Reshaping a nanobody against a Kribbella DUF7674 protein

The surface this nanobody covers is mostly helical, with a short loop alongside. It belongs to a DUF7674 domain-containing protein from Kribbella, and it mixes nonpolar side chains with acidic groups and arginines.

Target sequence: MITFAQLPSLLVEWFQSAEEPVRTLIRERPGEGAVLTFGIVSECFWWGIFEPALRVHDVDVIVRCLRVAERLLDEGDQVIQDALVVRVLDYLSDPSWQEVVRLYSGPKA

Starting nanobody: QVQLQESGGGLVQAGGSLRLSCAVSGSISRSQIMDWYRQAPGKQRELVASLLFSDVAYYADSVKGRFTITRDNAKNTVYLQMNSLKPEDTAVYYCHALYGNRGRGGPDEDYWGQGTQVTVSS

The predicted pose of the binder on its target:
Amino acid sequence: MITFAQLPSLLVEWFQSAEEPVRTLIRERPGEGAVLTFGIVSECFWWGIFEPALRVHDVDVIVRCLRVAERLLDEGDQVIQDALVVRVLDYLSDPSWQEVVRLYSGPKA
Amino acid sequence: QVQLQESGGGLVQAGGSLRLSCAVSGSISRSQIMDWYRQAPGKQRELVASLLFSDVAYYADSVKGRFTITRDNAKNTVYLQMNSLKPEDTAVYYCHALYGNRGRGGPDEDYWGQGTQVTVSS
């Protein structure tokens, strides 16, 4: 099981470009505990990596983001799962992304 | 706009109980996260409890088993039940909501109440 405390460092490991955005968010949001996880998922993962990749049709990054999201939904703790639902799955429901999700997602996404 | 207003703070003896309320005005969605934070003098503000999307609650270790976060959607109100209070729980308690920024991009949006003082005497 992946815990919400592990997620910031794992995201940087999976996407090295997230290092500065993650560090900045941690610095700006001290004492937020589990709530920080929602910012990590929405600001650092979705707006920082996944949505830009969708917009420019970067298939390799899109597929990797989908696999990361599916893993987090499967292996993440409840904080991670809630953050993924409300900050990634809900955003992916936009009609703009439906074909991409259909083509590249697994059963969890 | 979302406005948050806390009530229920006050002075209580150690071992006692208080229930804080946070009335929420404006739009409420199941995608926002409702939380309680507290800030003691000379300390950083800290998360006390969160009510997650699934209605699962998260608690800071220092309050687990003593505090309970709930909500009443019909009243647009979030509660923090605080039992077995200790002097270390003395702080200003803030209601907080974190809204996603789905349609506009950018950071999640924070909304804060003005805070309510909780003082626990020995």

All structures and binding outcomes here are computed predictions, with no assay behind them. Residues are numbered sequentially along each chain, not by an antibody scheme.

At the start, the binder's CDR1 loop meets target F38 and R87, CDR2 gathers around target D82, and CDR3 reaches target R29, E43 and R87. Each variant is built on the running best, initially the starting nanobody, and compared with it.

1. Is this binder improved by Y58R/L98Y? Prediction: It appears not; binding worsens sharply. Before the swaps, binder Y58 in CDR2 rests against target F4 and A34, and the backbone of binder L98 in CDR3 hydrogen-bonds to target R87. The variant has no reliable placement on the target, so neither the new charge nor the new ring can be singled out. Both are discarded.

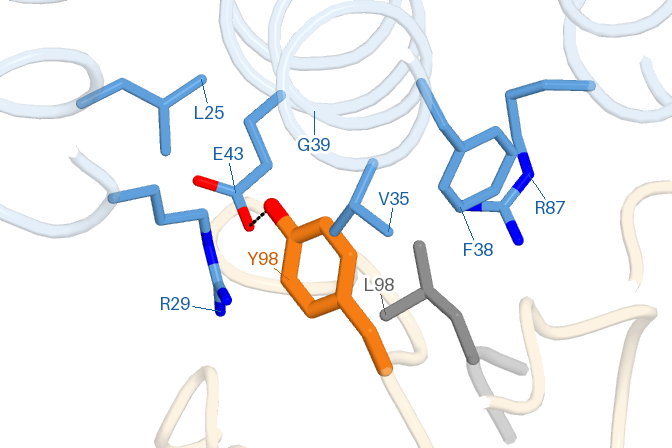
L98Y, with the old side chain in gray, the new one in orange, and target residues including V35, F38 and R87 in blue. Here and below, any dashes link polar atoms that lie close in one sampled model; the text follows the consensus of the predictions, so the two can differ.

2. Does I33V/S54A make the binder grip the target better? Prediction: No, it binds far worse. Binder I33 touches target F38, while binder S54 hydrogen-bonds to target D82 through both backbone and side chain. Valine shortens the first and alanine removes the second's hydroxyl. Either loss could explain why no convincing complex emerges.

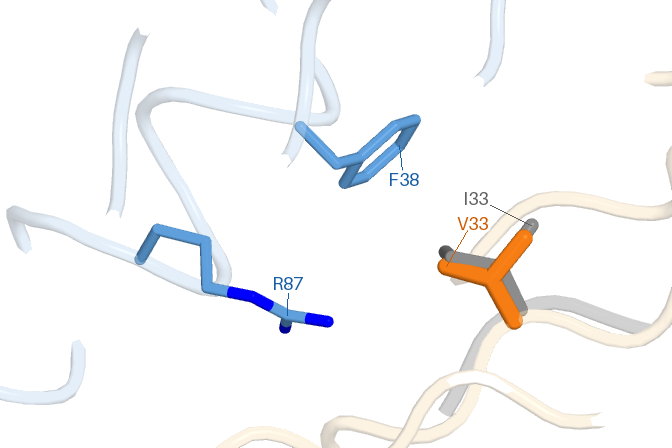
I33V beside target F38 and R87.

3. Would ordering L52A give me a better binder than I have now? Prediction: No, a much worse one. Binder L52 in CDR2 nestles against target F38, V79 and D82. With alanine there, the binder finds no clear position, suggesting that this version of the interface depends on the leucine's packing.

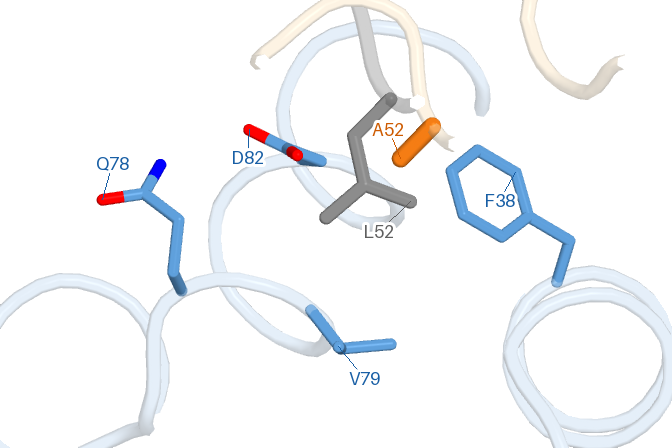
L52A with target F38, Q78, V79 and D82.

4. Would dropping S50G/Y58L from the panel mean missing a better binder? Prediction: No, binding declines. In CDR2, glycine gives up serine's faint contact with target V35, and leucine meets target V79 where tyrosine met F4 and A34. Binder F53 also loses its packing against target D82. The loop may sit less snugly, though the swaps' effects cannot be separated.

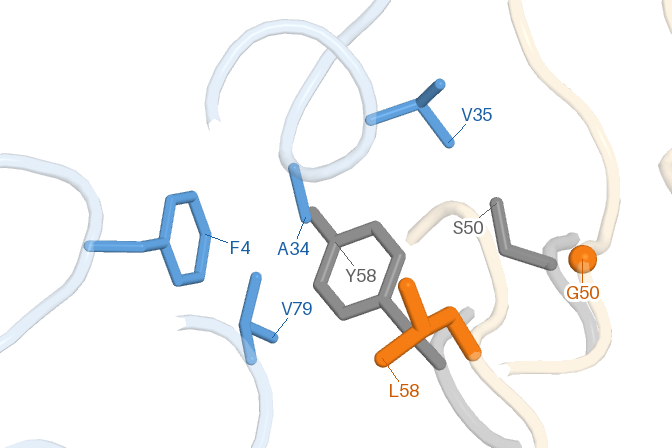
S50G and Y58L near target F4, A34, V35 and V79.

5. After S54Y, how well does this binder bind? Prediction: Probably far less well than before. Binder S54 holds a small hydroxyl close to the backbone, letting both engage the carboxylate of target D82. Tyrosine puts its hydroxyl beyond a bulky ring and probably cannot reproduce that geometry. No dependable bound structure results.

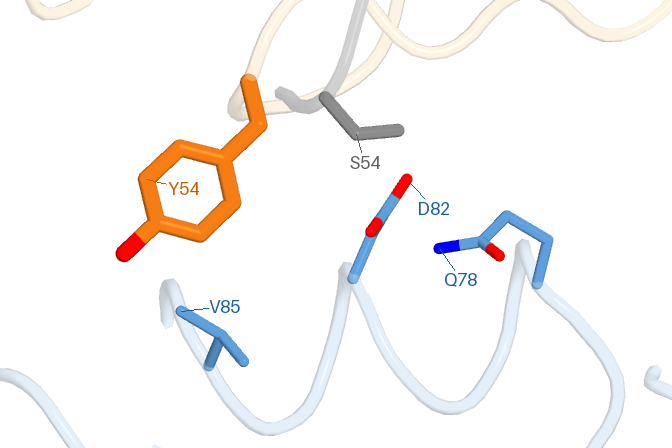
S54Y with target Q78, D82 and V85.

6. Is this binder improved by L98F/G100D? Prediction: It appears not; binding falls steeply. In CDR3, L98 makes its backbone hydrogen bond to target R87, and G100 grazes target R87 and Y91. An aspartate near arginine might seem attractive, but the variant has no trustworthy binding arrangement. Extra bulk or lost glycine flexibility could be distorting the loop.

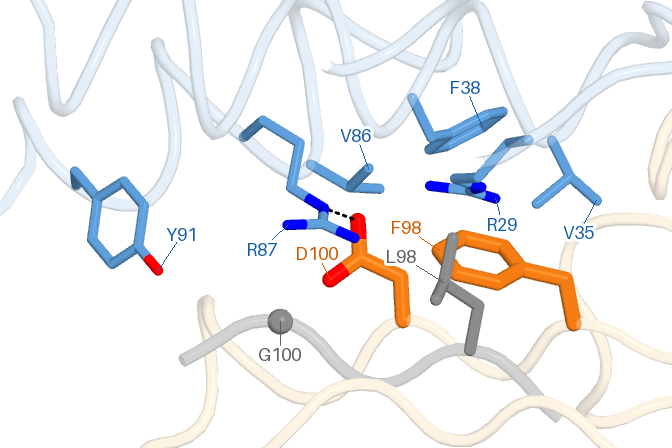
L98F and G100D among target V35, F38, R87 and Y91.

7. Does G105D make the binder hold the target better? Prediction: No, it binds worse. Binder G105 in CDR3 only brushes target W47, whereas aspartate brings a negative charge close to target E51. Repulsion is a plausible cause, as is a stiffer loop. Elsewhere, binder R30 gains a salt bridge to target D90, but binder F53 loses packing against target D82 and V85.

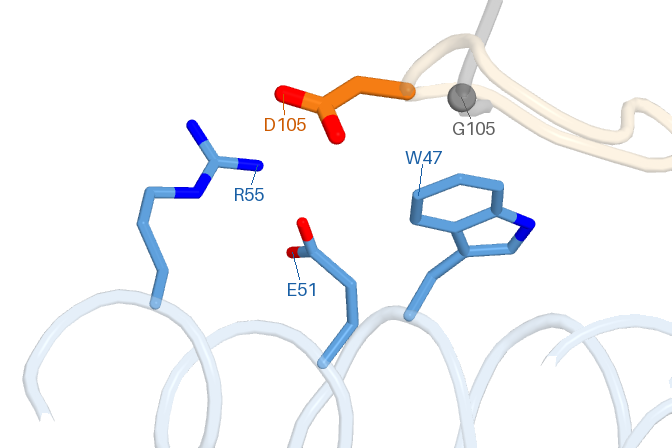
G105D near target W47, E51 and R55.

8. Would ordering L52F give me a better binder? Prediction: No, a worse one. The CDR2 phenylalanine keeps leucine's contacts with target F38 and V79 but trades D82 for A34. Binder F53 loses its backbone hydrogen bond to target D82, and framework Q44 leaves target P30. The larger ring may be nudging the binder out of position.

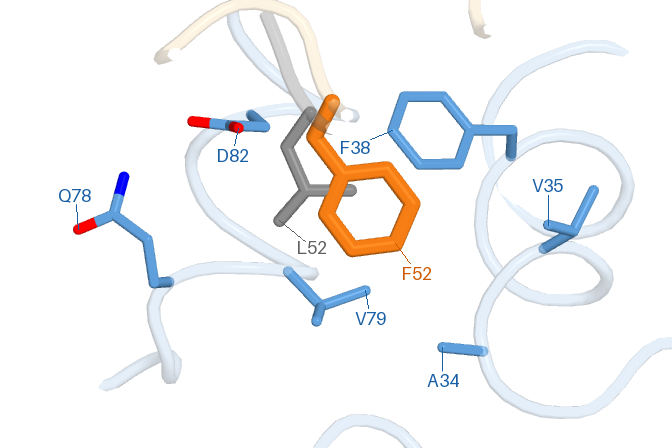
L52F among target A34, F38, V79 and D82.

9. If I leave out F53M/D110Y, am I missing a better binder? Prediction: No, binding declines greatly. Binder F53 in CDR2 lies across target D82, V85 and V86, and binder D110 in CDR3 forms a salt bridge with target R29. The swaps remove that flat ring and that charge together, and no credible complex remains. Either could be responsible.

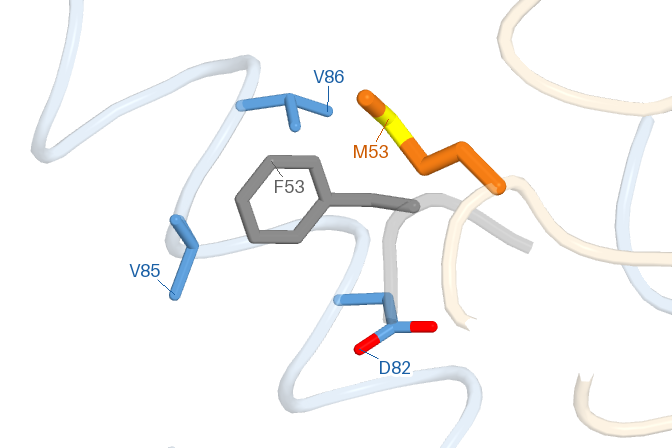
F53M beside target D82, V85 and V86.

10. After L98E/Y99N, how well does this binder bind? Prediction: Probably much less well. Both CDR3 residues adjoin target R87, L98 through its backbone hydrogen bond and Y99 only lightly. Glutamate could in principle pair with the arginine, but the variant cannot be placed with confidence. The original side chains may help support the loop's shape.

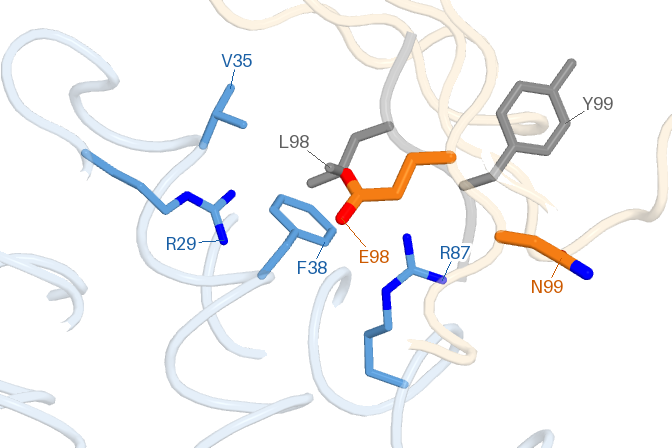
L98E and Y99N with target R29, V35, F38 and R87.

11. Is this binder improved by D55G? Prediction: It appears not; binding becomes far weaker. Binder D55 in CDR2 has no consistent target contact, yet glycine leaves the complex unresolved. The contacts do not explain this, though a floppier CDR2 is one possibility. The starting nanobody is still the running best.

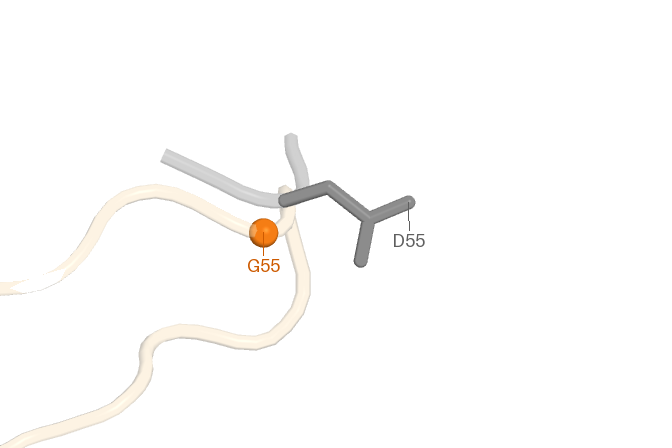
D55G, with no target residue close enough to be drawn.

12. Does I33L/G103V make the binder grip the target better? Prediction: Yes, binding goes up. In CDR1, isoleucine packs against target F38 alone, while leucine, which branches farther from the backbone, reaches A34 and V35 too. In CDR3, valine skims target W47 where glycine had no lasting contact. Framework Y37 gains a hydrogen bond to target E32, although binder Q44, L47 and Y58 lose their respective links to target P30, G31 and A34. Fuller nonpolar packing may explain the gain, but credit belongs to the pair. This becomes the running best.

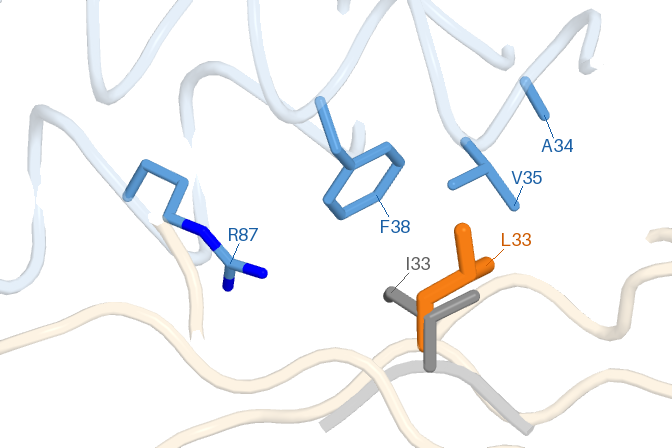
I33L with target A34, V35, F38 and R87.

13. Would ordering L33I/G105S give me a better binder than I have now? Prediction: No, a far worse one. Restoring isoleucine in CDR1 keeps target F38 but gives up A34 and V35, while the CDR3 serine leans on target W47 more than glycine did. Framework L47 regains its backbone hydrogen bond to target G31, and framework Y37 loses its bond to target E32. This fits a preference for leucine at binder position 33, though the serine may also cost something. Neither swap is kept.

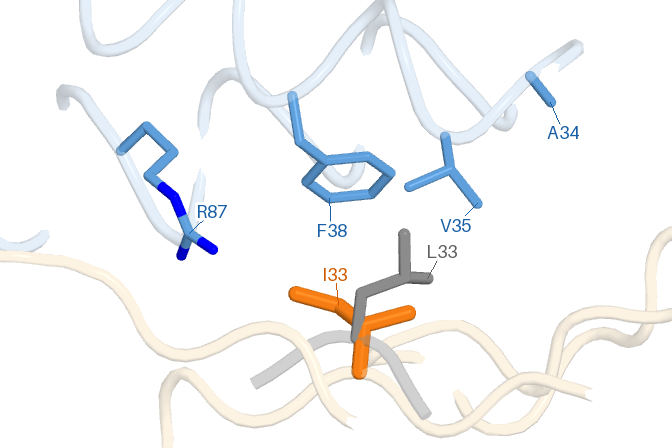
L33I with target A34, V35, F38 and R87.

14. Would skipping L52A on the current running best mean missing a better binder? Prediction: Yes, it binds better. Alanine retains only target D82 from leucine's contacts with F38, Q78, V79 and D82. Around it, binder D35 meets target V35, and binder Y58 leaves target F4 for A34 and a hydrogen bond to the Q78 backbone. Binder F53 loses target V86, and binder S54 loses its backbone bond to target D82. The same swap fares badly in variant 3, so its effect depends on I33L/G103V. Perhaps binder L33 now covers the nonpolar patch well enough for CDR2 to resettle. L52A is carried forward.

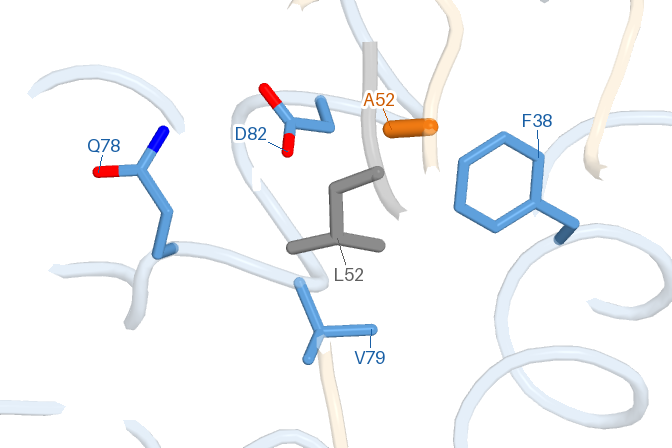
L52A beside target F38, Q78, V79 and D82.

15. After Y58D/P107R, how well does this binder bind? Prediction: Probably better than before. In CDR3, proline hardly reaches target E43, whereas arginine forms salt bridges with target E28 and E43. In CDR2, aspartate touches target F4, giving up tyrosine's contacts with A34, Q78, V79 and D82. Binder F53 settles back against target D82, V85 and V86, while binder D35 leaves target V35. Charge pairing is an appealing explanation, but the CDR2 repacking may matter too. Both swaps join the running best.

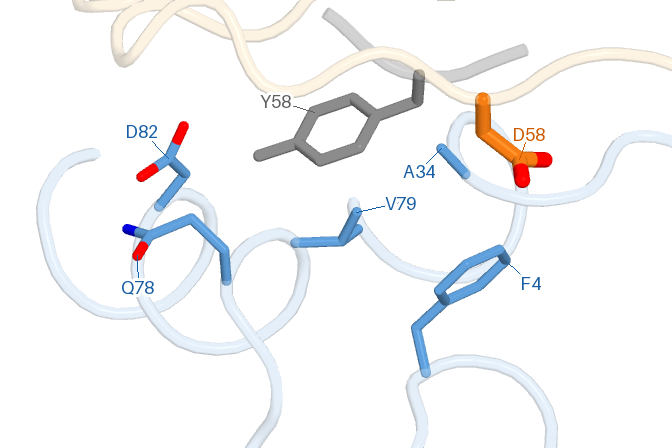
Y58D with target F4, A34, Q78, V79 and D82.

16. Is this binder improved by D58L/R104G? Prediction: It appears not; binding stays about the same. The CDR2 leucine keeps target F4 and adds A34 and V79, and binder R30 picks up target V86. In CDR3, glycine forfeits arginine's packing around target W47 and its salt bridge to target E51, but also removes a positive charge near target R55. Gains and losses may cancel, and the running best is unchanged.

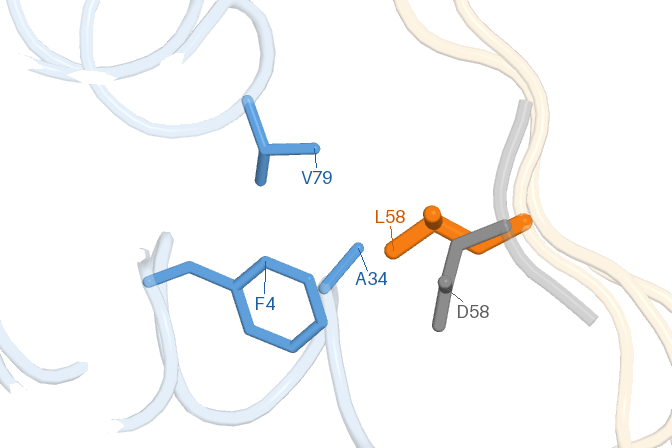
D58L near target F4, A34 and V79.

17. Does A52H/D108K make the binder hold the target better? Prediction: No, it binds far worse. Binder D108 in CDR3 hydrogen-bonds to target S42 and forms a salt bridge with target R87. Lysine reverses that charge, which could repel the arginine despite the acidic target E43 nearby. Histidine adds bulk where binder A52 touches target D82. Either might account for the lack of a reliable complex, and neither is kept.

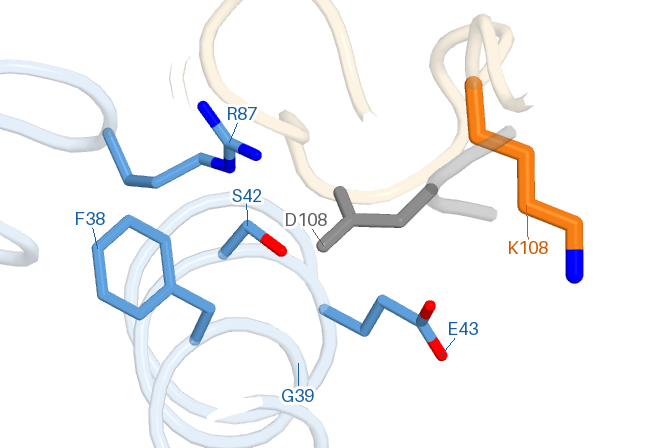
D108K laid onto the earlier design's pose, with target F38, G39, S42, E43 and R87.

The overall best is variant 15, which carries I33L/L52A/Y58D/G103V/P107R. It is predicted to bind far better than the starting nanobody, with a confidently modelled interface.

Final sequence: QVQLQESGGGLVQAGGSLRLSCAVSGSISRSQLMDWYRQAPGKQRELVASLAFSDVADYADSVKGRFTITRDNAKNTVYLQMNSLKPEDTAVYYCHALYGNRVRGGRDEDYWGQGTQVTVSS

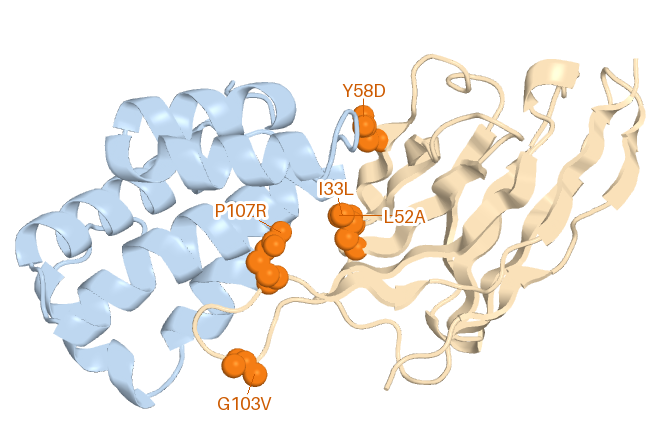
The whole final complex, with the target in pale blue, the binder in pale orange and the side chains that differ from the start as orange spheres.

So what does this target want? Over its nonpolar A34, V35 and F38, the predictions favor leucine at binder position 33, introduced together with V103. With that pair present, they prefer a small alanine at binder position 52; without it, leucine beats both alanine and phenylalanine. The favored CDR2 also keeps the small hydroxyl of S54 against target D82 and the ring of F53 over target V85 and V86.

Around that core, the predictions favor complementary charges: binder R107 with target E28 and E43, binder D108 with target R87, binder D110 with target R29, and binder R30 with target D90. None of these positions is tested alone. Framework Y37 and L47 cover target E32, and the backbones of binder S31 and L98 hold target R87. Binder positions 58 and 104 look more negotiable, at least when changed together.

The predictions argue against a bulky ring at binder position 54, glycine at 55, and an acid at 105 beside target E51. Every variant replacing binder L98 with an aromatic or acidic residue also fares badly, though always alongside a second swap, so leucine remains the safer choice there.